# Mutating a minibinder against a Streptomyces goshikiensis YwqK family antitoxin

Target, the YwqK family antitoxin (possibly a single domain of it): MTGFVVVGSGTWFDAEGTARRPGPRPHRPEEVKATNESLMDAVEKIDVDDPDAEMDMADRLFHRGEPYTGEVVEYLGGALVNQETYVEGRPDGLSRSWYKDGTAESEGTLRRGRPTGVFREWHPNGVLKSRQVFDEAGLVLTEEERWDESGRQTKNWKLSGS

Starting binder, 70 residues: MSRIRLALLIKRALRRMRKNGIDRVEQVTPDGEPLVVRVEDDGTVVYIDPDGEYRLHDRREDLFEAIARQ

Structure prediction before any mutation:
């Protein structure tokens, strides 16, 4: 199944059957019992404001002097607004962002800092705002669709056969 | 360059500026084009690409929305 399907008065899912909203915002780490979490800490997580976190001029993230592998979270006024997976100091893996009220803003996969595959954005009202498709290397945008807050499509473009 | 790719580059530049205590970053995009990001004293984010200079209201505004208005 390919392409994007619009139903009813707006768009609530794509043709691949992927949910149009990502899952709920993860709870902040400080809300978890710290004393019994050692076996559950398979994936390291730090706040972007961690005092041991540094970023060099080549946009590489270090934690305690080492290129960071793990998750990085960012808060704005106590609200989680960004969560990204890093490998060896660069974004690589799941990338998610939220509006300050917890509504999903964006979701996609990064490889070596570049978006790959399908990257989605949502309006604050939860309606899908954009769907962009990148090649596996993240060098070529191959598809782009955009919708306004009413769900009306405002752009539909595909590379090479468009 | 795609809007998502631009927004991601600006986010990372802002993060680098915060971590290093600087208010300006000059970089080359993956497409080989220059991109400058700076933050003014009032918190306004400005980016400069070959097509012009663009102002984003402040750092608390949603970057995707602010870029889309450009």

The site spanned the target's strands and loops, including an acidic region (Asp49, Asp59, Glu74, Glu84) and a nonpolar patch (Pro115, Phe119, Phe134). The binder laid helix 1 across both, with helix 2 near the target's Glu121. All structures here were modelled, so every effect on binding is a prediction, not a measurement.

## Helix 2 and the preceding loop

Round 1 tried p.Arg60Gly + p.Asp62Ala + p.Glu65Gln. Binder Arg60 grazed target Leu76, Asp62 lay against target Tyr99 and Glu105, and Glu65 was near target Glu149. The variant ranked worse. It had no reliable pose to explain why.

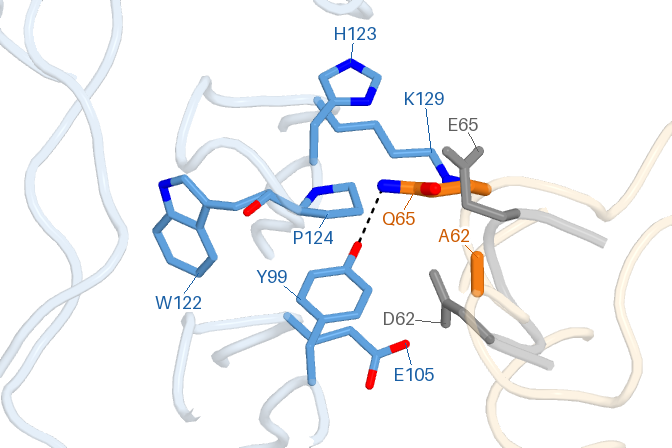
Close-up of p.Asp62Ala + p.Glu65Gln by target Tyr99, Glu105 and Lys129, with old side chains gray, new ones orange and target residues blue. The close-ups each come from a single predicted structure, whose polar contacts are dashed; a bond that most other predictions lack is treated as absent in the text.

Round 2 made p.Asp62Asn alone, replacing the acid beside target Glu105. The predicted effect was positive, and this became the running best. In a shifted pose, Asn62 hydrogen-bonded to Glu105. The amide probably turned charge repulsion into a favorable contact.

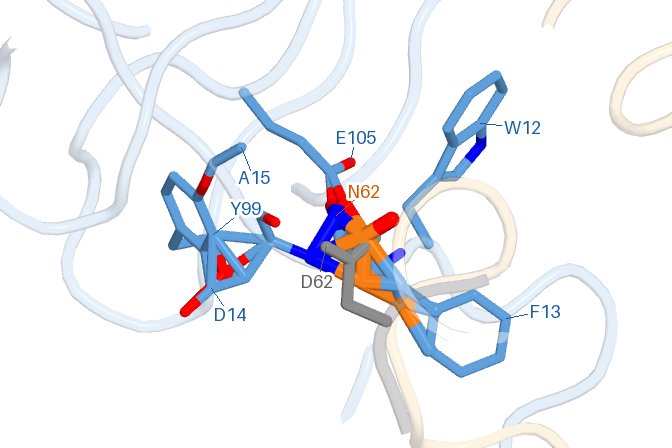
p.Asp62Asn with target Tyr99 and Glu105.

## Along helix 1

Round 3 paired p.Arg5Ser + p.Arg16Tyr. Arg5 touched the target's Pro115, Phe134 and Leu139 backbone, close to its Arg114; Arg16 touched target Met55 and Met57 and salt-bridged Asp59. The ranking was essentially unchanged. Ser5 made little contact, Tyr16 lay on target Met55 through Met57, and binder Arg12 took over Asp59, perhaps compensating.

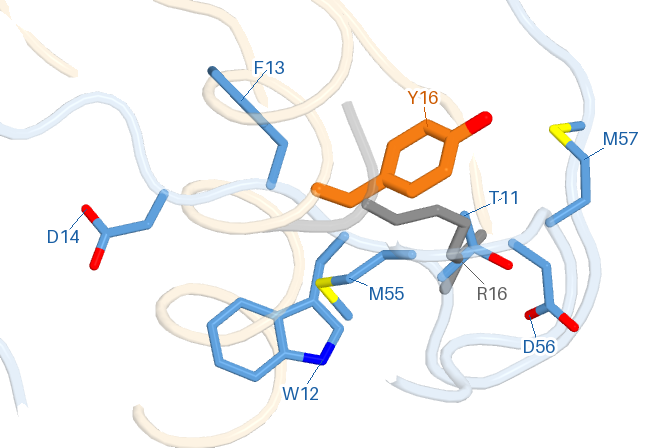
p.Arg16Tyr with target Met55, Asp56 and Met57.

Round 4 combined p.Arg3Val + p.Leu8Lys + p.Pro30Ala. Arg3 salt-bridged target Glu121, Leu8 rested on target Pro115, and Pro30 brushed target Leu139. This ranked far worse, with no dependable pose. Putting a charge into Leu8's nonpolar contact was one possible cause.

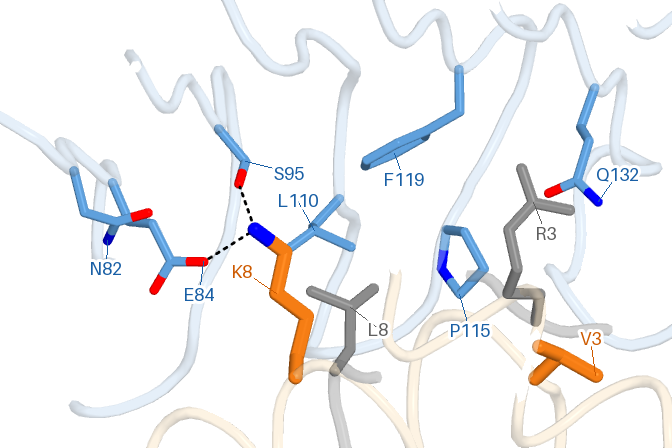
p.Leu8Lys + p.Arg3Val with target Leu110, Pro115 and Phe119.

Round 5 tested p.Arg15Glu. The arginine lay on the target's Val48 and Met55, salt-bridged its Glu84 and hydrogen-bonded to its Tyr86. The variant was predicted to bind far more weakly. No convincing pose emerged, but an acid here would probably be repelled by target Glu74 and Glu84.

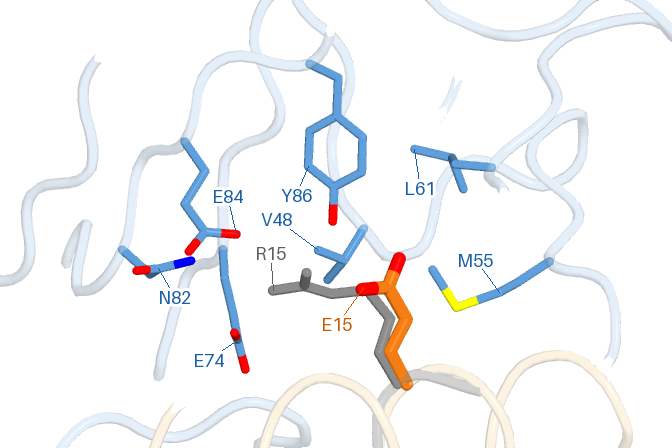
p.Arg15Glu laid onto the earlier pose, with target Glu74, Glu84 and Tyr86.

Round 6 brought p.Arg5Leu + p.Glu65Asp. Arg5 still sat on target Pro115 and Phe134 near Arg114, while Glu65 just reached target Lys129. The pair ranked higher and became the running best. Leu5 contacted Pro115, Asp65 salt-bridged Lys129, and the shifted pose paired binder Arg12 with target Asp59 and Glu84. Less repulsion from Arg114 or the new salt bridges may have helped; neither mutation was tested alone.

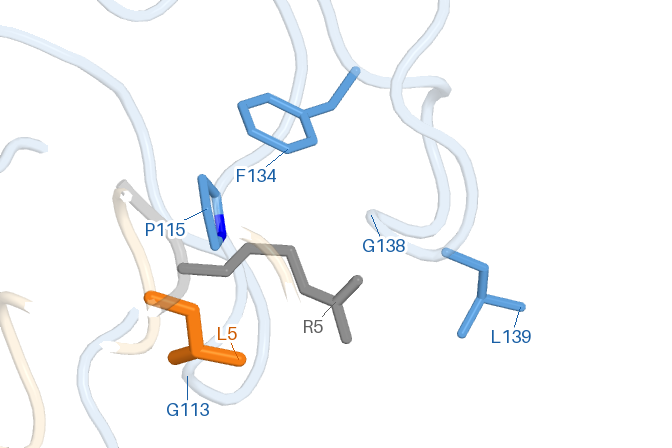
p.Arg5Leu with target Pro115, Phe134 and Leu139.

Round 7 introduced p.Leu8Asn + p.Arg12Phe. Leu8 now touched target Leu110, and Arg12 engaged target Asp59, Glu84, Tyr86 and Pro91. The predicted effect was strongly negative, and the placement was uncertain. The swaps plausibly mismatched both surfaces, with a polar group facing leucine and a nonpolar ring facing acids.

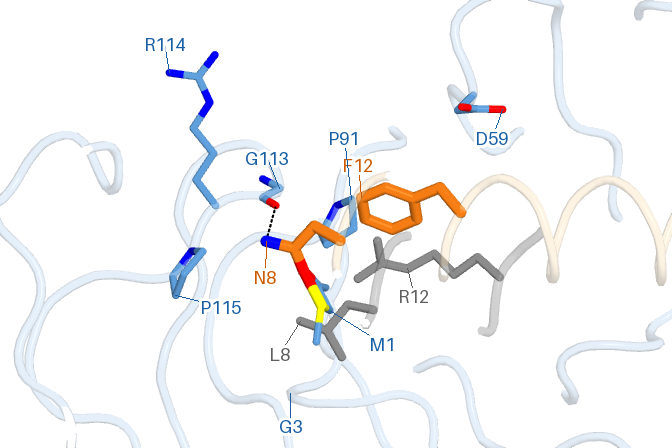
p.Arg12Phe + p.Leu8Asn with target Asp59, Pro91 and Pro115.

Round 8 was p.Arg12Gln + p.Pro30Leu + p.Asn62Ile. Arg12 held its salt bridges, Pro30 sat against target Gly113 and Arg114, and Asn62 bonded to target Glu105. The combination ranked far lower and gave no trustworthy pose. Glutamine lacks the charge for those bridges and isoleucine cannot make that side-chain hydrogen bond, so several losses may have added up.

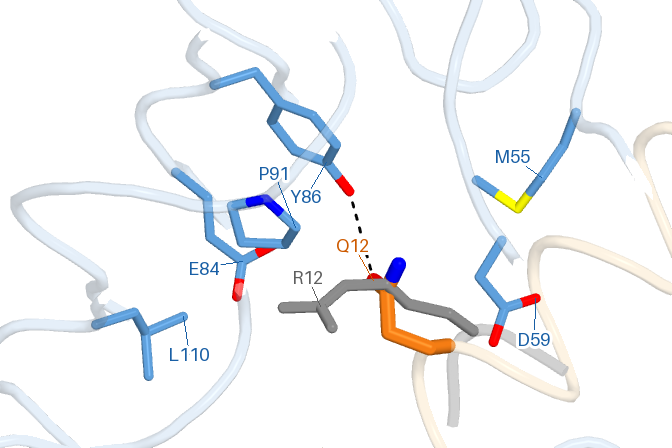
p.Arg12Gln with target Asp59, Glu84 and Tyr86.

Round 9 made p.Ile4Val, where isoleucine nestled among the target's Pro115, Phe119, Gln132 and Phe134. It ranked about level with the running best and was not kept. Valine lost Gln132 but retained the nonpolar partners, which apparently sufficed.

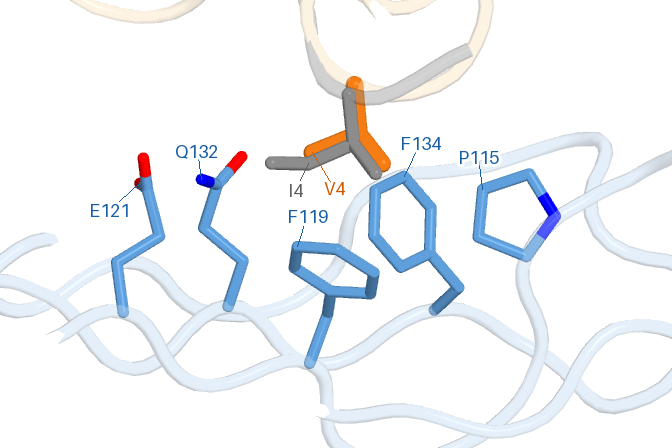
p.Ile4Val with target Pro115, Phe119, Gln132 and Phe134.

Round 10 combined p.Arg12Met + p.Lys19Arg + p.Arg60Trp. Arg12 bridged the target's acids, Lys19 hydrogen-bonded to the target backbone at Val48, Asp50 and Ala53, and Arg60 had no lasting contact. The set was predicted to weaken binding greatly. Met12 touched only target Met55, Arg19 lost the Val48 bond, and Trp60 found no partner. The lost position 12 salt bridges were a likely contributor.

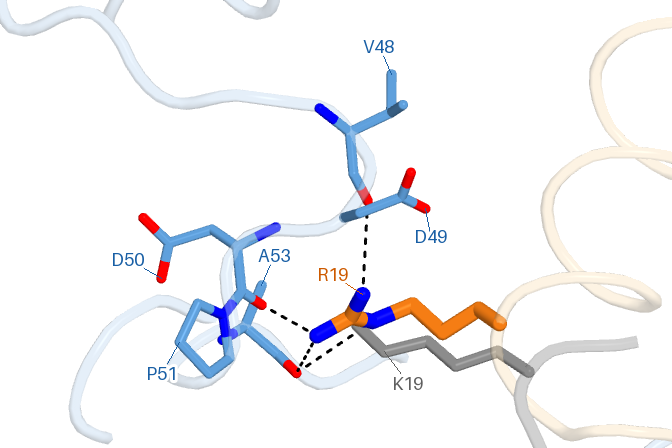
p.Lys19Arg with target Val48, Asp50 and Ala53.

## Around the rim

Round 11 tried p.Arg3Lys + p.Glu61Phe + p.Asp65Tyr. Arg3 salt-bridged target Glu121 and Glu144 near Arg146, Glu61 had no steady partner, and Asp65 paired with target Lys129. The variant ranked lower. None of the new side chains made firm contact, and binder Arg12 lost its salt bridges as the pose moved, leaving several possible causes.

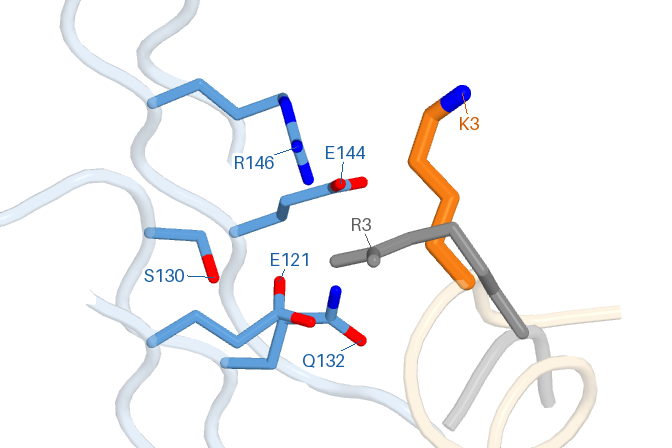
p.Arg3Lys with target Glu121, Glu144 and Arg146.

Round 12 paired p.Lys11Pro + p.Pro30Asp. Lys11 skimmed target Asn82 and Ser97, while Pro30 lay against target Gly113 and Arg114. Predicted binding was much weaker, with no credible pose. A mid-helix proline may have distorted helix 1, though Asp30 could also have contributed.

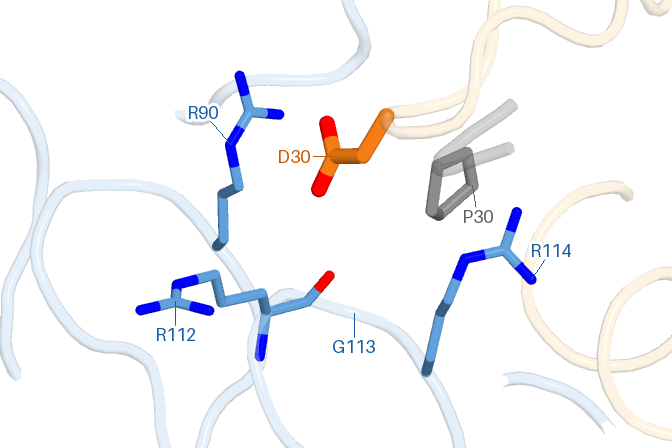
p.Pro30Asp with target Gly113 and Arg114.

Round 13 made p.Glu61Tyr + p.Phe64Leu. Glu61 was free of stable contacts, and Phe64 rested on target Ser106 and Glu121. The predicted effect was negative. Tyr61 reached target Lys100, but Leu64 kept only Glu121 and binder Arg12's salt bridges broke. The smaller leucine may have supported the pose less well.

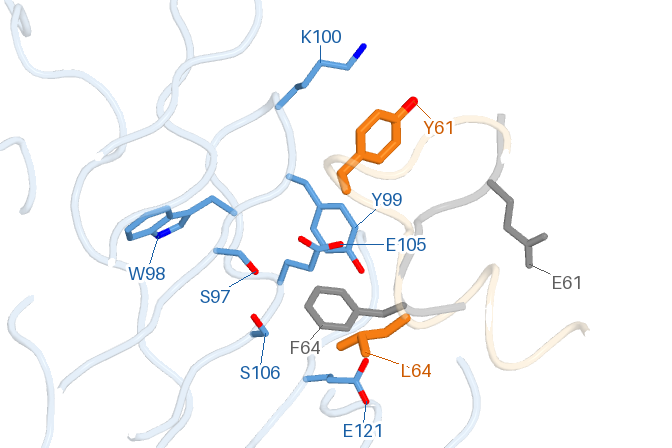
p.Phe64Leu + p.Glu61Tyr with target Lys100, Ser106 and Glu121.

## The basic end of helix 1

Round 14 tested p.Lys19Tyr, replacing the lysine bonded to the target's Val48, Asp50 and Ala53 backbone. It was predicted to bind more weakly. Tyr19 bonded to the target's Asp47 backbone instead and packed broadly, while binder Arg12 lost target Asp59. Extra packing apparently could not replace an ammonium group held among backbone carbonyls.

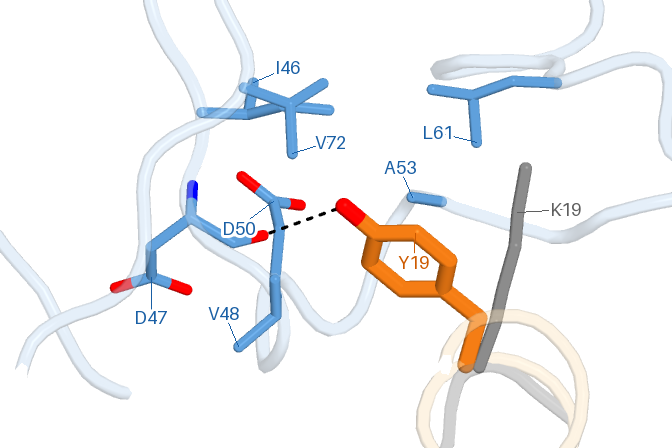
p.Lys19Tyr, with the old binder laid onto the new pose, by target Asp47, Val48 and Ala53.

Round 15 was p.Arg12Lys + p.Arg15Met + p.Glu61Gly. Arg12 bridged target Asp59 and Glu84, Arg15 now touched target Val48 and salt-bridged Glu74, and Glu61 had no partner. This ranked far worse. Lys12 merely touched Asp59, Met15 lay on target Val48 and Met55, and Gly61 stayed unengaged. Losing the salt bridges at both helix positions probably mattered.

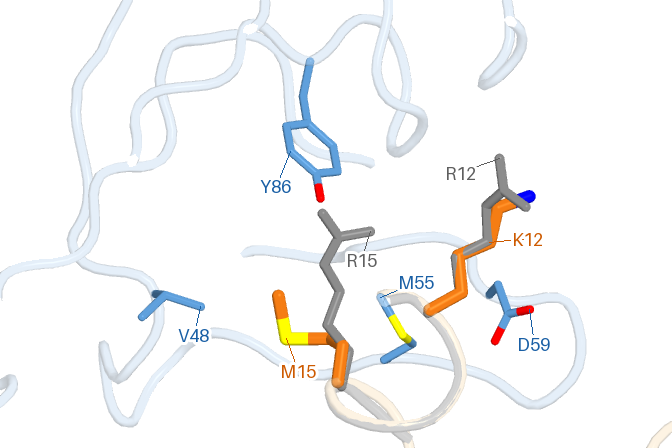
p.Arg15Met + p.Arg12Lys, with the old binder laid onto the new pose, by target Val48, Met55 and Asp59.

Round 16 combined p.Arg15Lys + p.Arg16Ile + p.Glu26Arg. Arg15 paired with target Glu74, Arg16 lay on target Met55, and Glu26 grazed target Met57. The predicted effect was strongly negative. Lys15 switched to target Glu84, Ile16 touched target Met55, Met57 and Asp59, and Arg26 made a backbone bond to target Val5. The pose moved, but these contacts did not explain so large a drop.

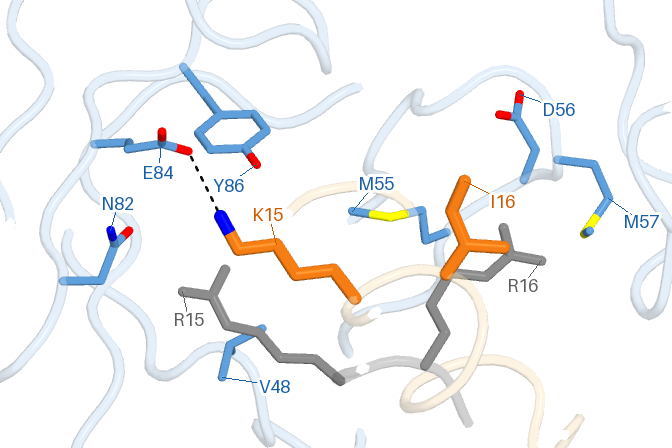
p.Arg15Lys + p.Arg16Ile with target Met55, Met57 and Glu84.

## Strand 1 and nearby positions

Round 17 tried p.Arg3Lys + p.Gln27Val + p.Val28Ile. Arg3 paired with target Glu121 and Glu144, Gln27 brushed target Met57 and Asp59, and Val28 shared a backbone hydrogen bond with Met57. The set was predicted to strengthen binding and became the running best. Lys3 had no steady contact, Val27 packed against Asp59, and Ile28 kept the backbone bond while reaching target Ala58. Closer packing by these strand-favoring residues may have helped, and Arg3's salt bridges appeared dispensable.

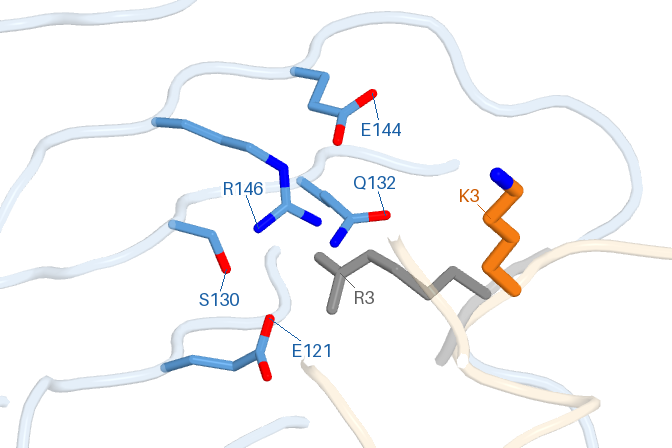
p.Arg3Lys with target Glu121, Gln132 and Arg146.

Round 18 made p.Asp23Asn at a loop position without stable target contacts. The predicted effect was neutral, and the running best stayed. Asn23 was equally unengaged, which likely explained the result.

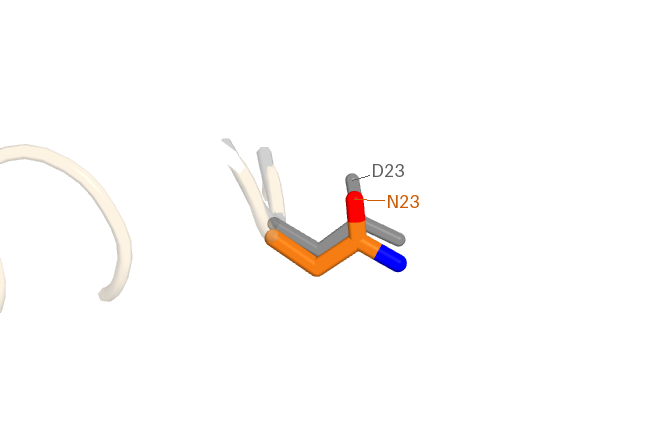
p.Asp23Asn, with no target residue close enough to draw.

Round 19 paired p.Lys19Ala + p.Leu63Trp. Lys19 still bonded to the target's backbone, while Leu63 had no lasting target contact. The variant ranked far lower and could not be placed reliably. Alanine cannot make lysine's hydrogen bonds, though the bulky tryptophan might also have disturbed the binder's fold.

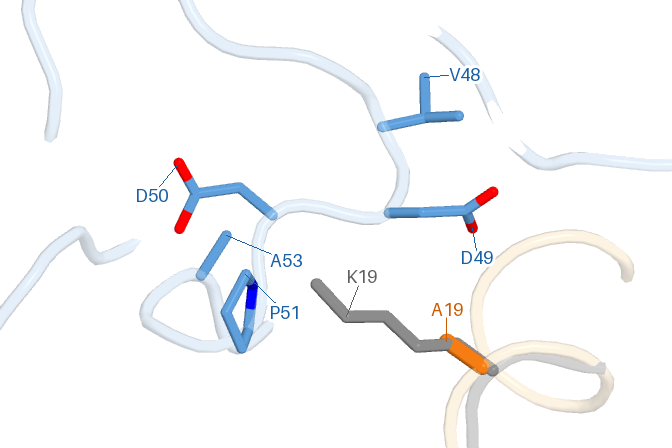
p.Lys19Ala laid onto the earlier pose, with target Val48, Asp50 and Ala53.

## What this target wants

The best design came from round 17 and carried p.Arg3Lys + p.Arg5Leu + p.Gln27Val + p.Val28Ile + p.Asp62Asn + p.Glu65Asp. It ranked far better than the start, with a confidently predicted interface.

Its sequence: MSKILLALLIKRALRRMRKNGIDRVEVITPDGEPLVVRVEDDGTVVYIDPDGEYRLHDRRENLFDAIARQ

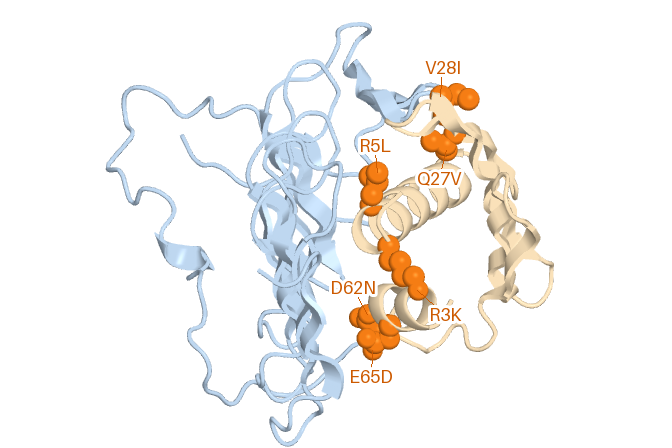
The whole final complex, target pale blue and binder pale orange, with side chains that differ from the start as orange spheres.

The predictions favored a positively charged helix face: binder Arg12 against target Asp59 and Glu84, Arg15 against target Glu74, and Lys19 against the backbone of target Val48, Asp50 and Ala53. Every variant replacing one of these ranked lower, even with arginine and lysine interchanged, although only positions 15 and 19 were tested singly.

They also favored nonpolar packing, with isoleucine or valine at binder position 4 on the target's Pro115, Phe119 and Phe134. Binder Leu8 on target Leu110, Pro30 on target Arg114, Phe64 on target Ser106 and Glu121, and branched residues at 27 and 28 along target Met57 to Asp59 all looked worth keeping, on evidence from combined mutations. At the rim, a neutral amide at binder position 62 suited target Glu105, and Asp65 offered a partner for target Lys129.

The predictions argued against an acid at binder position 15 or 62, against trading Lys19's hydrogen bonds for aromatic bulk, and, less directly, against proline in the middle of helix 1.